# A nanobody against a thioredoxin family protein

The surface covered by this nanobody is made up of strand residues, neighbouring loops and a small piece of helix, and it offers both hydrophobic side chains and backbone groups free to form hydrogen bonds. It belongs to a thioredoxin family protein from Candidatus Melainabacteria bacterium. All structures and binding effects described here are computed, not measured.

Target sequence: MQSIDPVEFEQIVTKTKNSKLIILDIYHDRCESCKQIEPVMEELKNDLSGNPNISFLKYDLSNPLTIYKSRKIAKELDLENLYKAQRYSGVVLFIDNNSKQVIDTLIAEYDITRYRKVIEERFKNLNS

Starting nanobody: DVQLVESGGGLVQPGGSLRLSCAASGRTFSSSNFGWFRQAPGKAREFVVAIFTNGGTVDAVSLEGRFTISRDNAKNTVYLQINSLRPEDTAVYYCASSRTTVSRAALYPEGYDYWGQGTLVTVSS

Here is the predicted structure of the unmutated complex.
């Protein structure tokens, strides 16, 4: 990854390693639902920016460069096998960072209240 | 009940484009989710793309965005635009519909209640 900003890379990796719940956006630039999910992800990121236990990642499948950058981050987080298994875009995955297992999925979902409900329910289970 | 009829299949050259149509009968078109699947000889039926009642879509990433689904509620018709055709796109293409809510089931044939007969797309030699 010839142009990854080393500071940004380190920040993403450090934040995610310290989190319990990972919210992973499976994206590419020809995906209409991905574009509609984007503002929902931005609002959630802003709302949860002060919570060290929740992190946000994007697997950007738009082209070989974005795939390479995404997979390089995934490798540092022990998520590379999960990334390689993804077959669908327009999907948001909820991942238990300890087990690296997908514990919930939202498909072509644009209602932020649905995301908040899933986050609340799944985060409770991770803390019990 | 719903009947689905695909059309628009045929023989095309690599790099070409094709638009498949799926005409739906019945009164539930606007409340139905639709998917396109394909089956190459000797292979399992595979998901291509789906469109939901909220207008959202999910597509198979291996197809690199070359497949676009759309719906026209006025004509009760679903379309599949296929661009940059490759020999590996040769398959029978099926339209399917379901009245269920958006879920992971929409990614699998078992999540669909009604199916068309299929239309064959052959990408040259």
């Amino acid at each position: 990854m010839q142009s990854i900003d080393p500071v940004e890379f380190e920040q993403i990796v450090t934040k995610t390693k310290n989190s319990k719940l990972i919210i992973l956006d499976i994206y590419h630039d020809r995906c209409e639902s991905c574009k509609q999910i984007e503002p929902v992800m931005e609002e959630l990121k802003n709302d949860l920016s002060g919570n060290p236990n929740i992190s946000f990642l994007k697997y950007d499948l738009s082209n070989p460069l974005t795939i390479y950058k995404s997979r390089k981050i995934a490798k540092e987080l022990d998520l590379e096998n999960l990334y390689k298994a993804q077959r669908y875009s327009g999907v948001v995955l909820f991942i238990d960072n300890n087990s690296k297992q997908v514990i919930d999925t939202l498909i072509a979902e644009y209602d932020i209240t649905r995301y908040r409900k899933v986050i609340e329910e799944r985060f409770k289970n991770l803390n019990s | 009940d719903v009947q689905l009829v695909e059309s628009g299949g045929g023989l095309v050259q690599p790099g070409g484009s094709l638009r498949l149509s799926c005409a739906a009968s019945g009164r539930t078109f606007s409340s139905s989710n639709f998917g396109w699947f394909r089956q190459a000889p000797g292979k399992a039926r595979e998901f291509v793309v789906a469109i939901f009642t909220n207008g959202g879509t999910v597509d198979a990433v291996s197809l690199e965005g070359r497949f676009t689904i759309s719906r026209d509620n006025a004509k009760n018709t679903v379309y599949l635009q296929i661009n940059s055709l490759r020999p590996e796109d040769t398959a029978v293409y099926y339209c399917a519909s379901s009245r269920t809510t958006v879920s992971r089931a929409a990614l699998y044939p078992e999540g669909y209640d009604y199916w068309g007969q299929g239309t064959l797309v052959t990408v040259s030699s």

Numbering runs sequentially along each chain and follows no antibody scheme. Each trial modifies the best design so far, called the template, and is compared with it.

Trial 1. Asn54→Ile in CDR2 and Leu107→Tyr in CDR3 together rank worse. In the template, Asn54 hydrogen-bonds to the backbone of target Ala108, and Leu107 rests against target Tyr88. Isoleucine has no polar side-chain group for such a bond, and tyrosine needs more room than leucine. The variant cannot be placed reliably on the target, however, so neither substitution can be singled out.

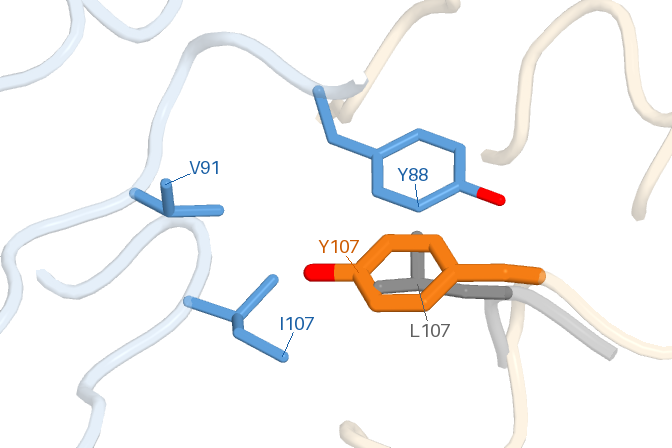
Leu107→Tyr with target Tyr88, Val91 and Ile107; in close-ups the old side chain is gray, the new one orange and target residues blue. The close-ups each come from a single predicted structure, whose polar contacts are dashed; the description keeps to bonds found in a majority of the models.

Trial 2. Tyr108→Arg in CDR3 makes predicted binding far stronger, and the variant becomes the template. Neither side chain is in stable contact with the target. Binder Thr57 gains a hydrogen bond to target Ser33, but this hardly explains so large an effect, which may be indirect.

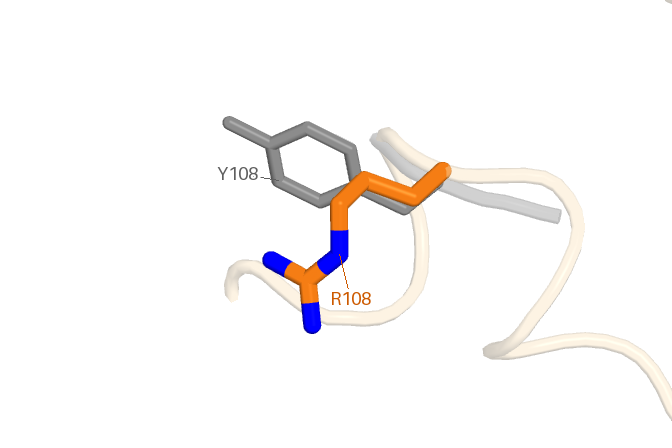
Tyr108→Arg, with no target residue near enough to draw.

Trial 3. With Asp59→Tyr in CDR2, predicted affinity falls sharply. The aspartate hydrogen-bonds to target His28 and Ser89, and its backbone pairs with that of Ser89. Tyrosine loses these bonds and only grazes target Arg87, Tyr88 and Ser89, while binder Glu64 trades its backbone bond to target Arg30 for packing contacts. A bulky ring seems ill suited to this polar site.

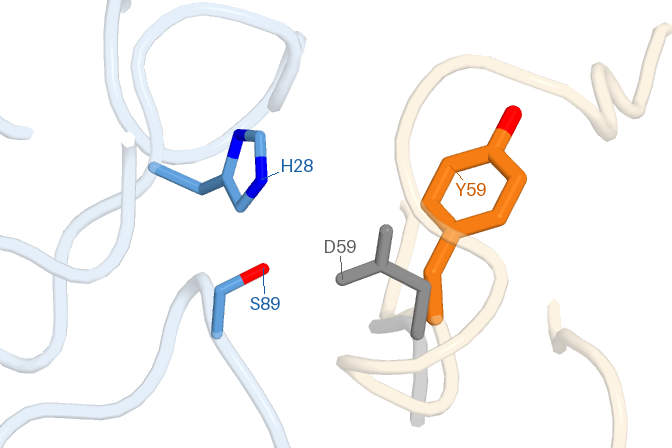
Asp59→Tyr with target His28 and Ser89.

Trial 4. Thr57→Ser in CDR2 and Leu107→Met in CDR3 give a better predicted binder, and both are carried forward. Serine keeps the backbone hydrogen bond to target Ser33, although threonine's additional bond is absent from this model. Methionine lies against target Tyr88, as leucine does. Its flexible chain may fit the ring better, or losing threonine's methyl group may ease CDR2, but the two effects cannot be separated.

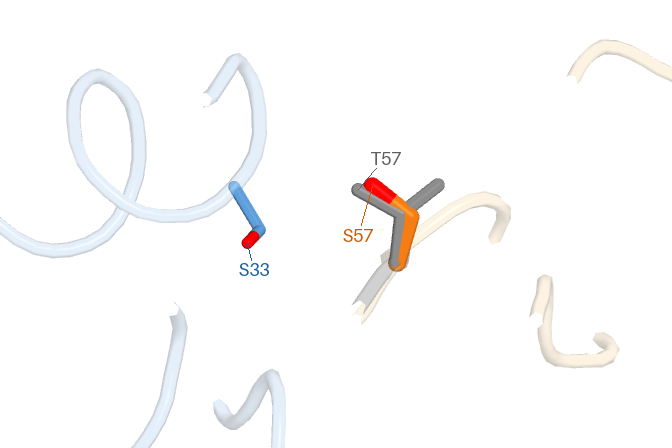
Thr57→Ser with target Ser33.

Trial 5. Asp59→Asn weakens the modelled interaction. The backbone pairing with target Ser89 survives, but the side-chain bonds to target His28 and Ser89 disappear. Because asparagine is almost the same shape as aspartate, the site appears to prefer the charged carboxylate, whose oxygens both accept hydrogen bonds.

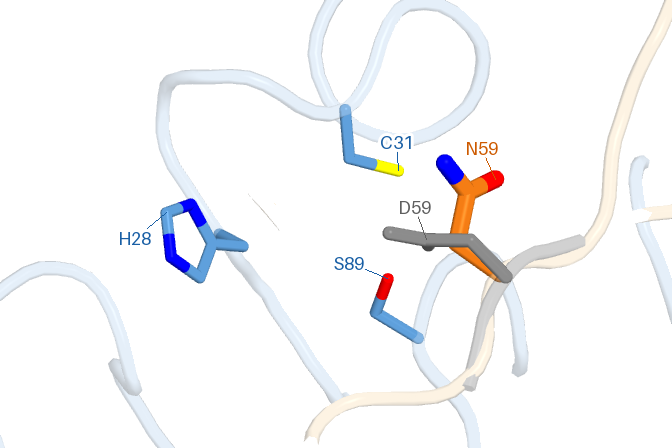
Asp59→Asn with target His28, Cys31 and Ser89.

Trial 6. Asp59→Gly ranks worse than the template. Glycine has no side chain to offer target His28 or Ser89, and the backbone pairing is lost as well. Binder Glu64 picks up contacts with both residues, apparently without making up the deficit.

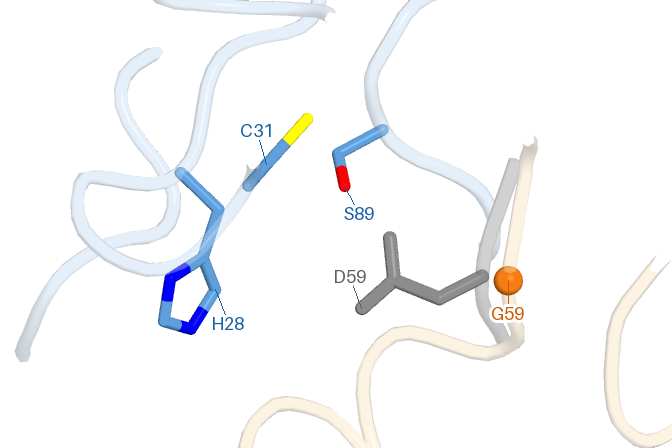
Asp59→Gly with target His28, Cys31 and Ser89.

Trial 7. Phe52→Thr and Gly55→Ser, both in CDR2, yield a far poorer predicted binder. The phenyl ring covers target Ile107 and Ala108, whereas threonine scarcely reaches Ala108. Binder residue 55 only brushes target Tyr110 in either form. The hydrogen bonds from binder Asn54 to target Ala108 and from binder Asp59 to target His28 also vanish. Losing the ring plausibly unsettles the loop, though the serine may share the blame.

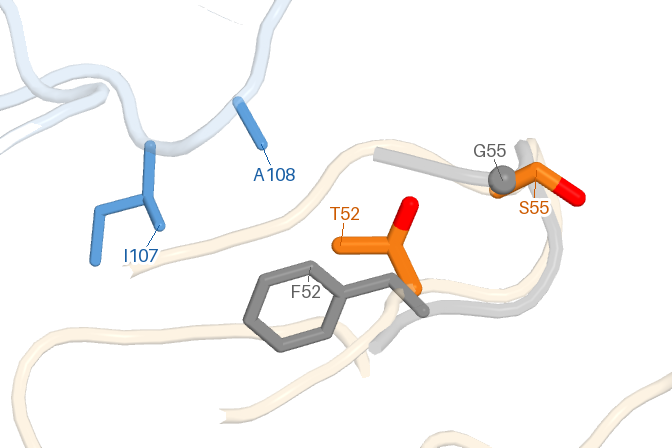
Phe52→Thr and Gly55→Ser with target Ile107 and Ala108.

Trial 8. After Val58→Ile in CDR2, predicted binding is weaker. In the template model, valine sits against target Tyr88 and Val91, while isoleucine meets target Ile107 instead. The added carbon seems to shift the packing without improving it, which suggests limited room.

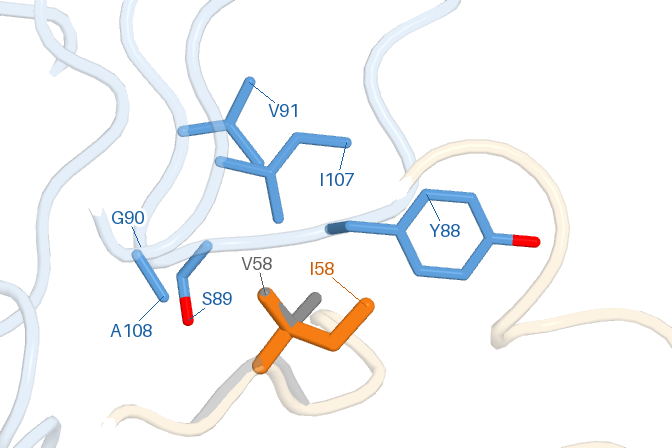
Val58→Ile among target residues including Tyr88, Val91 and Ile107.

Trial 9. Gly55→Pro ranks far worse. Both residues make only glancing contact with target Tyr110, so the contacts do not explain the result. Glycine permits backbone angles that proline's ring forbids, and CDR2 may need such a turn here.

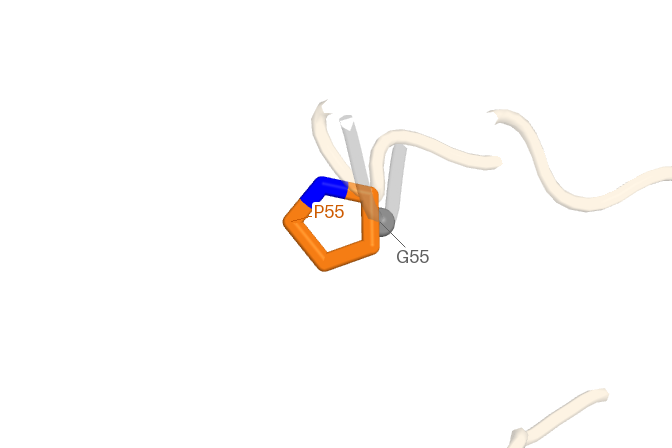
Gly55→Pro, with no target residue near enough to draw.

Trial 10. Asn54→Pro lowers predicted affinity. The hydrogen bond to the backbone of target Ala108 is lost, and proline finds no lasting contact in its place. Proline's inability to donate a hydrogen bond is a likely cause, and its rigidity may add to the cost.

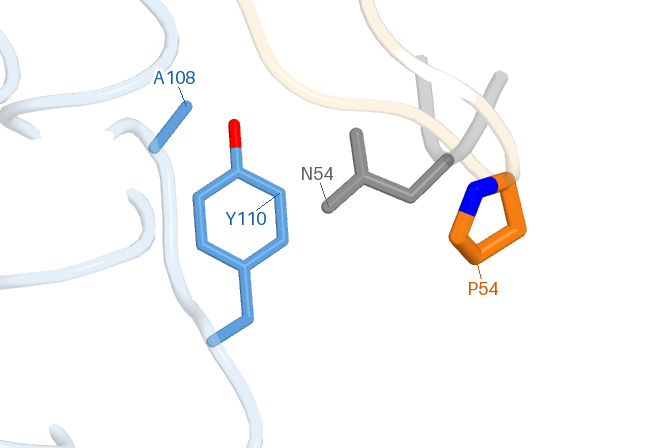
Asn54→Pro with target Ala108 and Tyr110.

Trial 11. With Ser103→Gly in CDR3, the modelled interaction gets weaker. Serine and glycine each merely skim target Ile107, but the neighbouring binder residue, Val102, loses its hold on that side chain. One possible reading is that glycine loosens the loop and makes it costlier to fix in place.

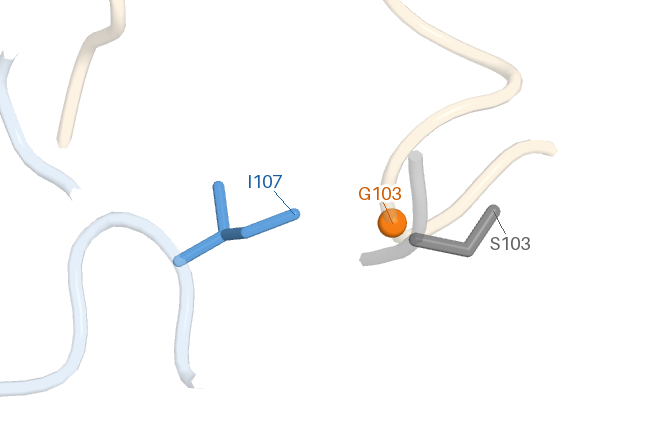
Ser103→Gly with target Ile107.

Trial 12. Asp59→Glu produces a poorer predicted binder. Glutamate retains the charge and the backbone pairing with target Ser89, but its longer side chain lies against target Cys31 and no longer bonds to target His28 or Ser89. Taken with the asparagine variant, this implies that length and charge both matter.

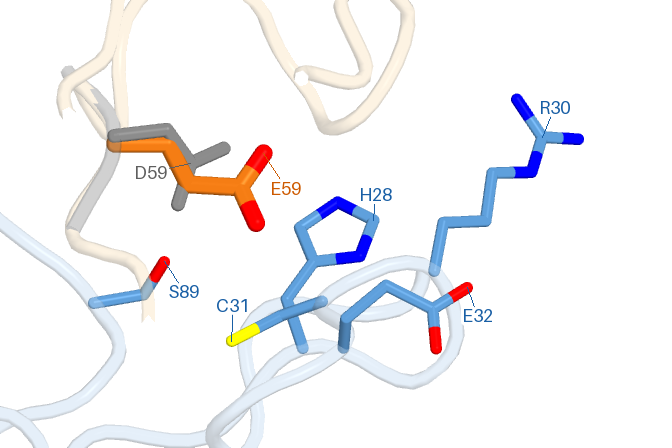
Asp59→Glu with target His28, Arg30, Cys31, Glu32 and Ser89.

Trial 13. Ser57→Ala combined with Ser103→Gly ranks worse. Alanine preserves the backbone bond to target Ser33, which needs no hydroxyl. Glycine remains at the fringe of target Ile107, and binder Val102 again loses contact there. Since Ser103→Gly ranks worse by itself, the effect of alanine is unresolved.

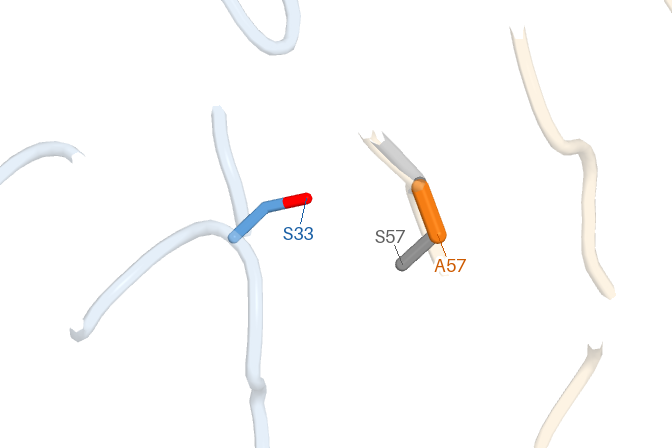
Ser57→Ala with target Ser33.

Trial 14. With Ser103→Arg, predicted affinity rises, and the substitution enters the template. Where serine hardly reaches the target, arginine lies along target Ile107, hydrogen-bonds to the backbone of target Ile107 and Ala108, and forms a salt bridge with target Glu109. Its hydrocarbon stem and donor-rich tip appear well matched to this mixed surface. Binder Val102 leaves Ile107 here too, so that contact seems dispensable.

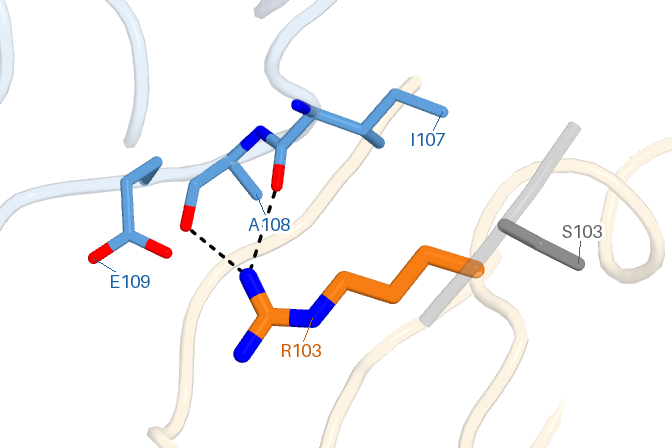
Ser103→Arg with target Ile107, Ala108 and Glu109.

Trial 15. Val102→Asn in CDR3 leaves predicted binding about the same, and the template keeps valine. Neither residue engages the target consistently. The salt bridge from binder Arg103 to target Glu109 disappears at no evident cost, hinting that the arginine's packing and hydrogen bonds matter more.

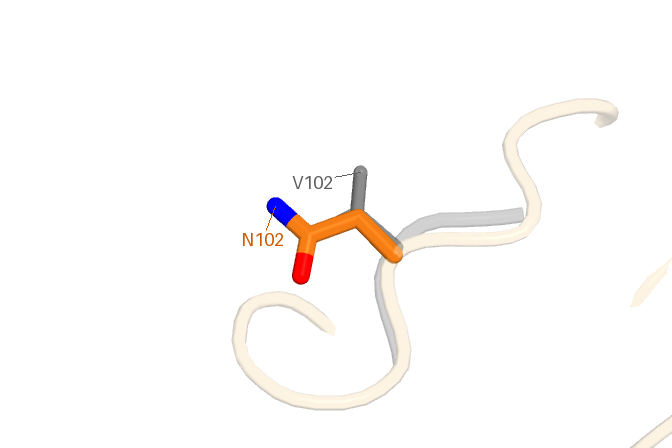
Val102→Asn, with no target residue near enough to draw.

Trial 16. Val58→Tyr makes the modelled interaction far weaker. Valine contacts target Tyr88 in this template, and tyrosine extends the packing to target Val91 and Ile107. Meanwhile binder Asp59 loses its hydrogen bond to target His28. The ring probably crowds the site and displaces its polar neighbour, at a cost that wider packing does not repay.

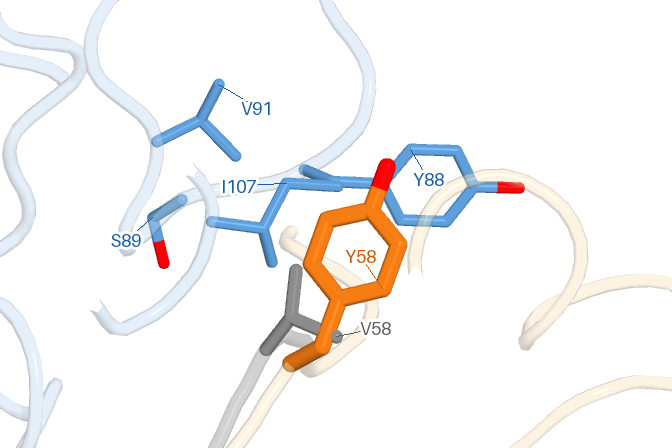
Val58→Tyr with target Tyr88, Ser89, Val91 and Ile107.

The best design overall comes from trial 14 and carries Thr57→Ser, Ser103→Arg, Leu107→Met and Tyr108→Arg. It ranks far better than the starting nanobody, and its interface is predicted with confidence.

Final nanobody: DVQLVESGGGLVQPGGSLRLSCAASGRTFSSSNFGWFRQAPGKAREFVVAIFTNGGSVDAVSLEGRFTISRDNAKNTVYLQINSLRPEDTAVYYCASSRTTVRRAAMRPEGYDYWGQGTLVTVSS

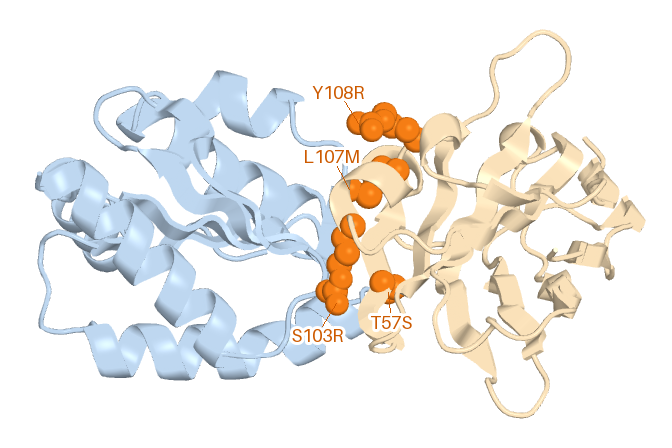
The final complex, with the target pale blue, the binder pale orange and side chains that differ from the start as orange spheres.

Against this target, the predictions favor a binder that combines precise polar contacts with packing around two target side chains, Tyr88 and Ile107. Binder Asp59, facing target His28 and Ser89, outranks every replacement tried. Binder Asn54 bonds to the backbone of target Ala108, while the backbones of binder Ser57, Val61 and Glu64 bond to target Ser33, Arg87 and Arg30, respectively. Target Tyr88 is met by hydrophobic binder residues: Phe47, Val61, Met107 and a compact valine at 58. Target Ile107 is covered by binder Phe52, Arg103 and Arg104, with the long, hydrogen-bonding side chain at 103 preferred to serine. Binder Arg108 is strongly favored for reasons the contacts leave open, and Ser57 and Met107 are supported only as a pair.

The predictions disfavor changing the length or charge of binder residue 59, adding bulk at 58, and placing proline at 54 or 55 or glycine at 103. They also disfavor the combinations Phe52→Thr with Gly55→Ser and Asn54→Ile with Leu107→Tyr.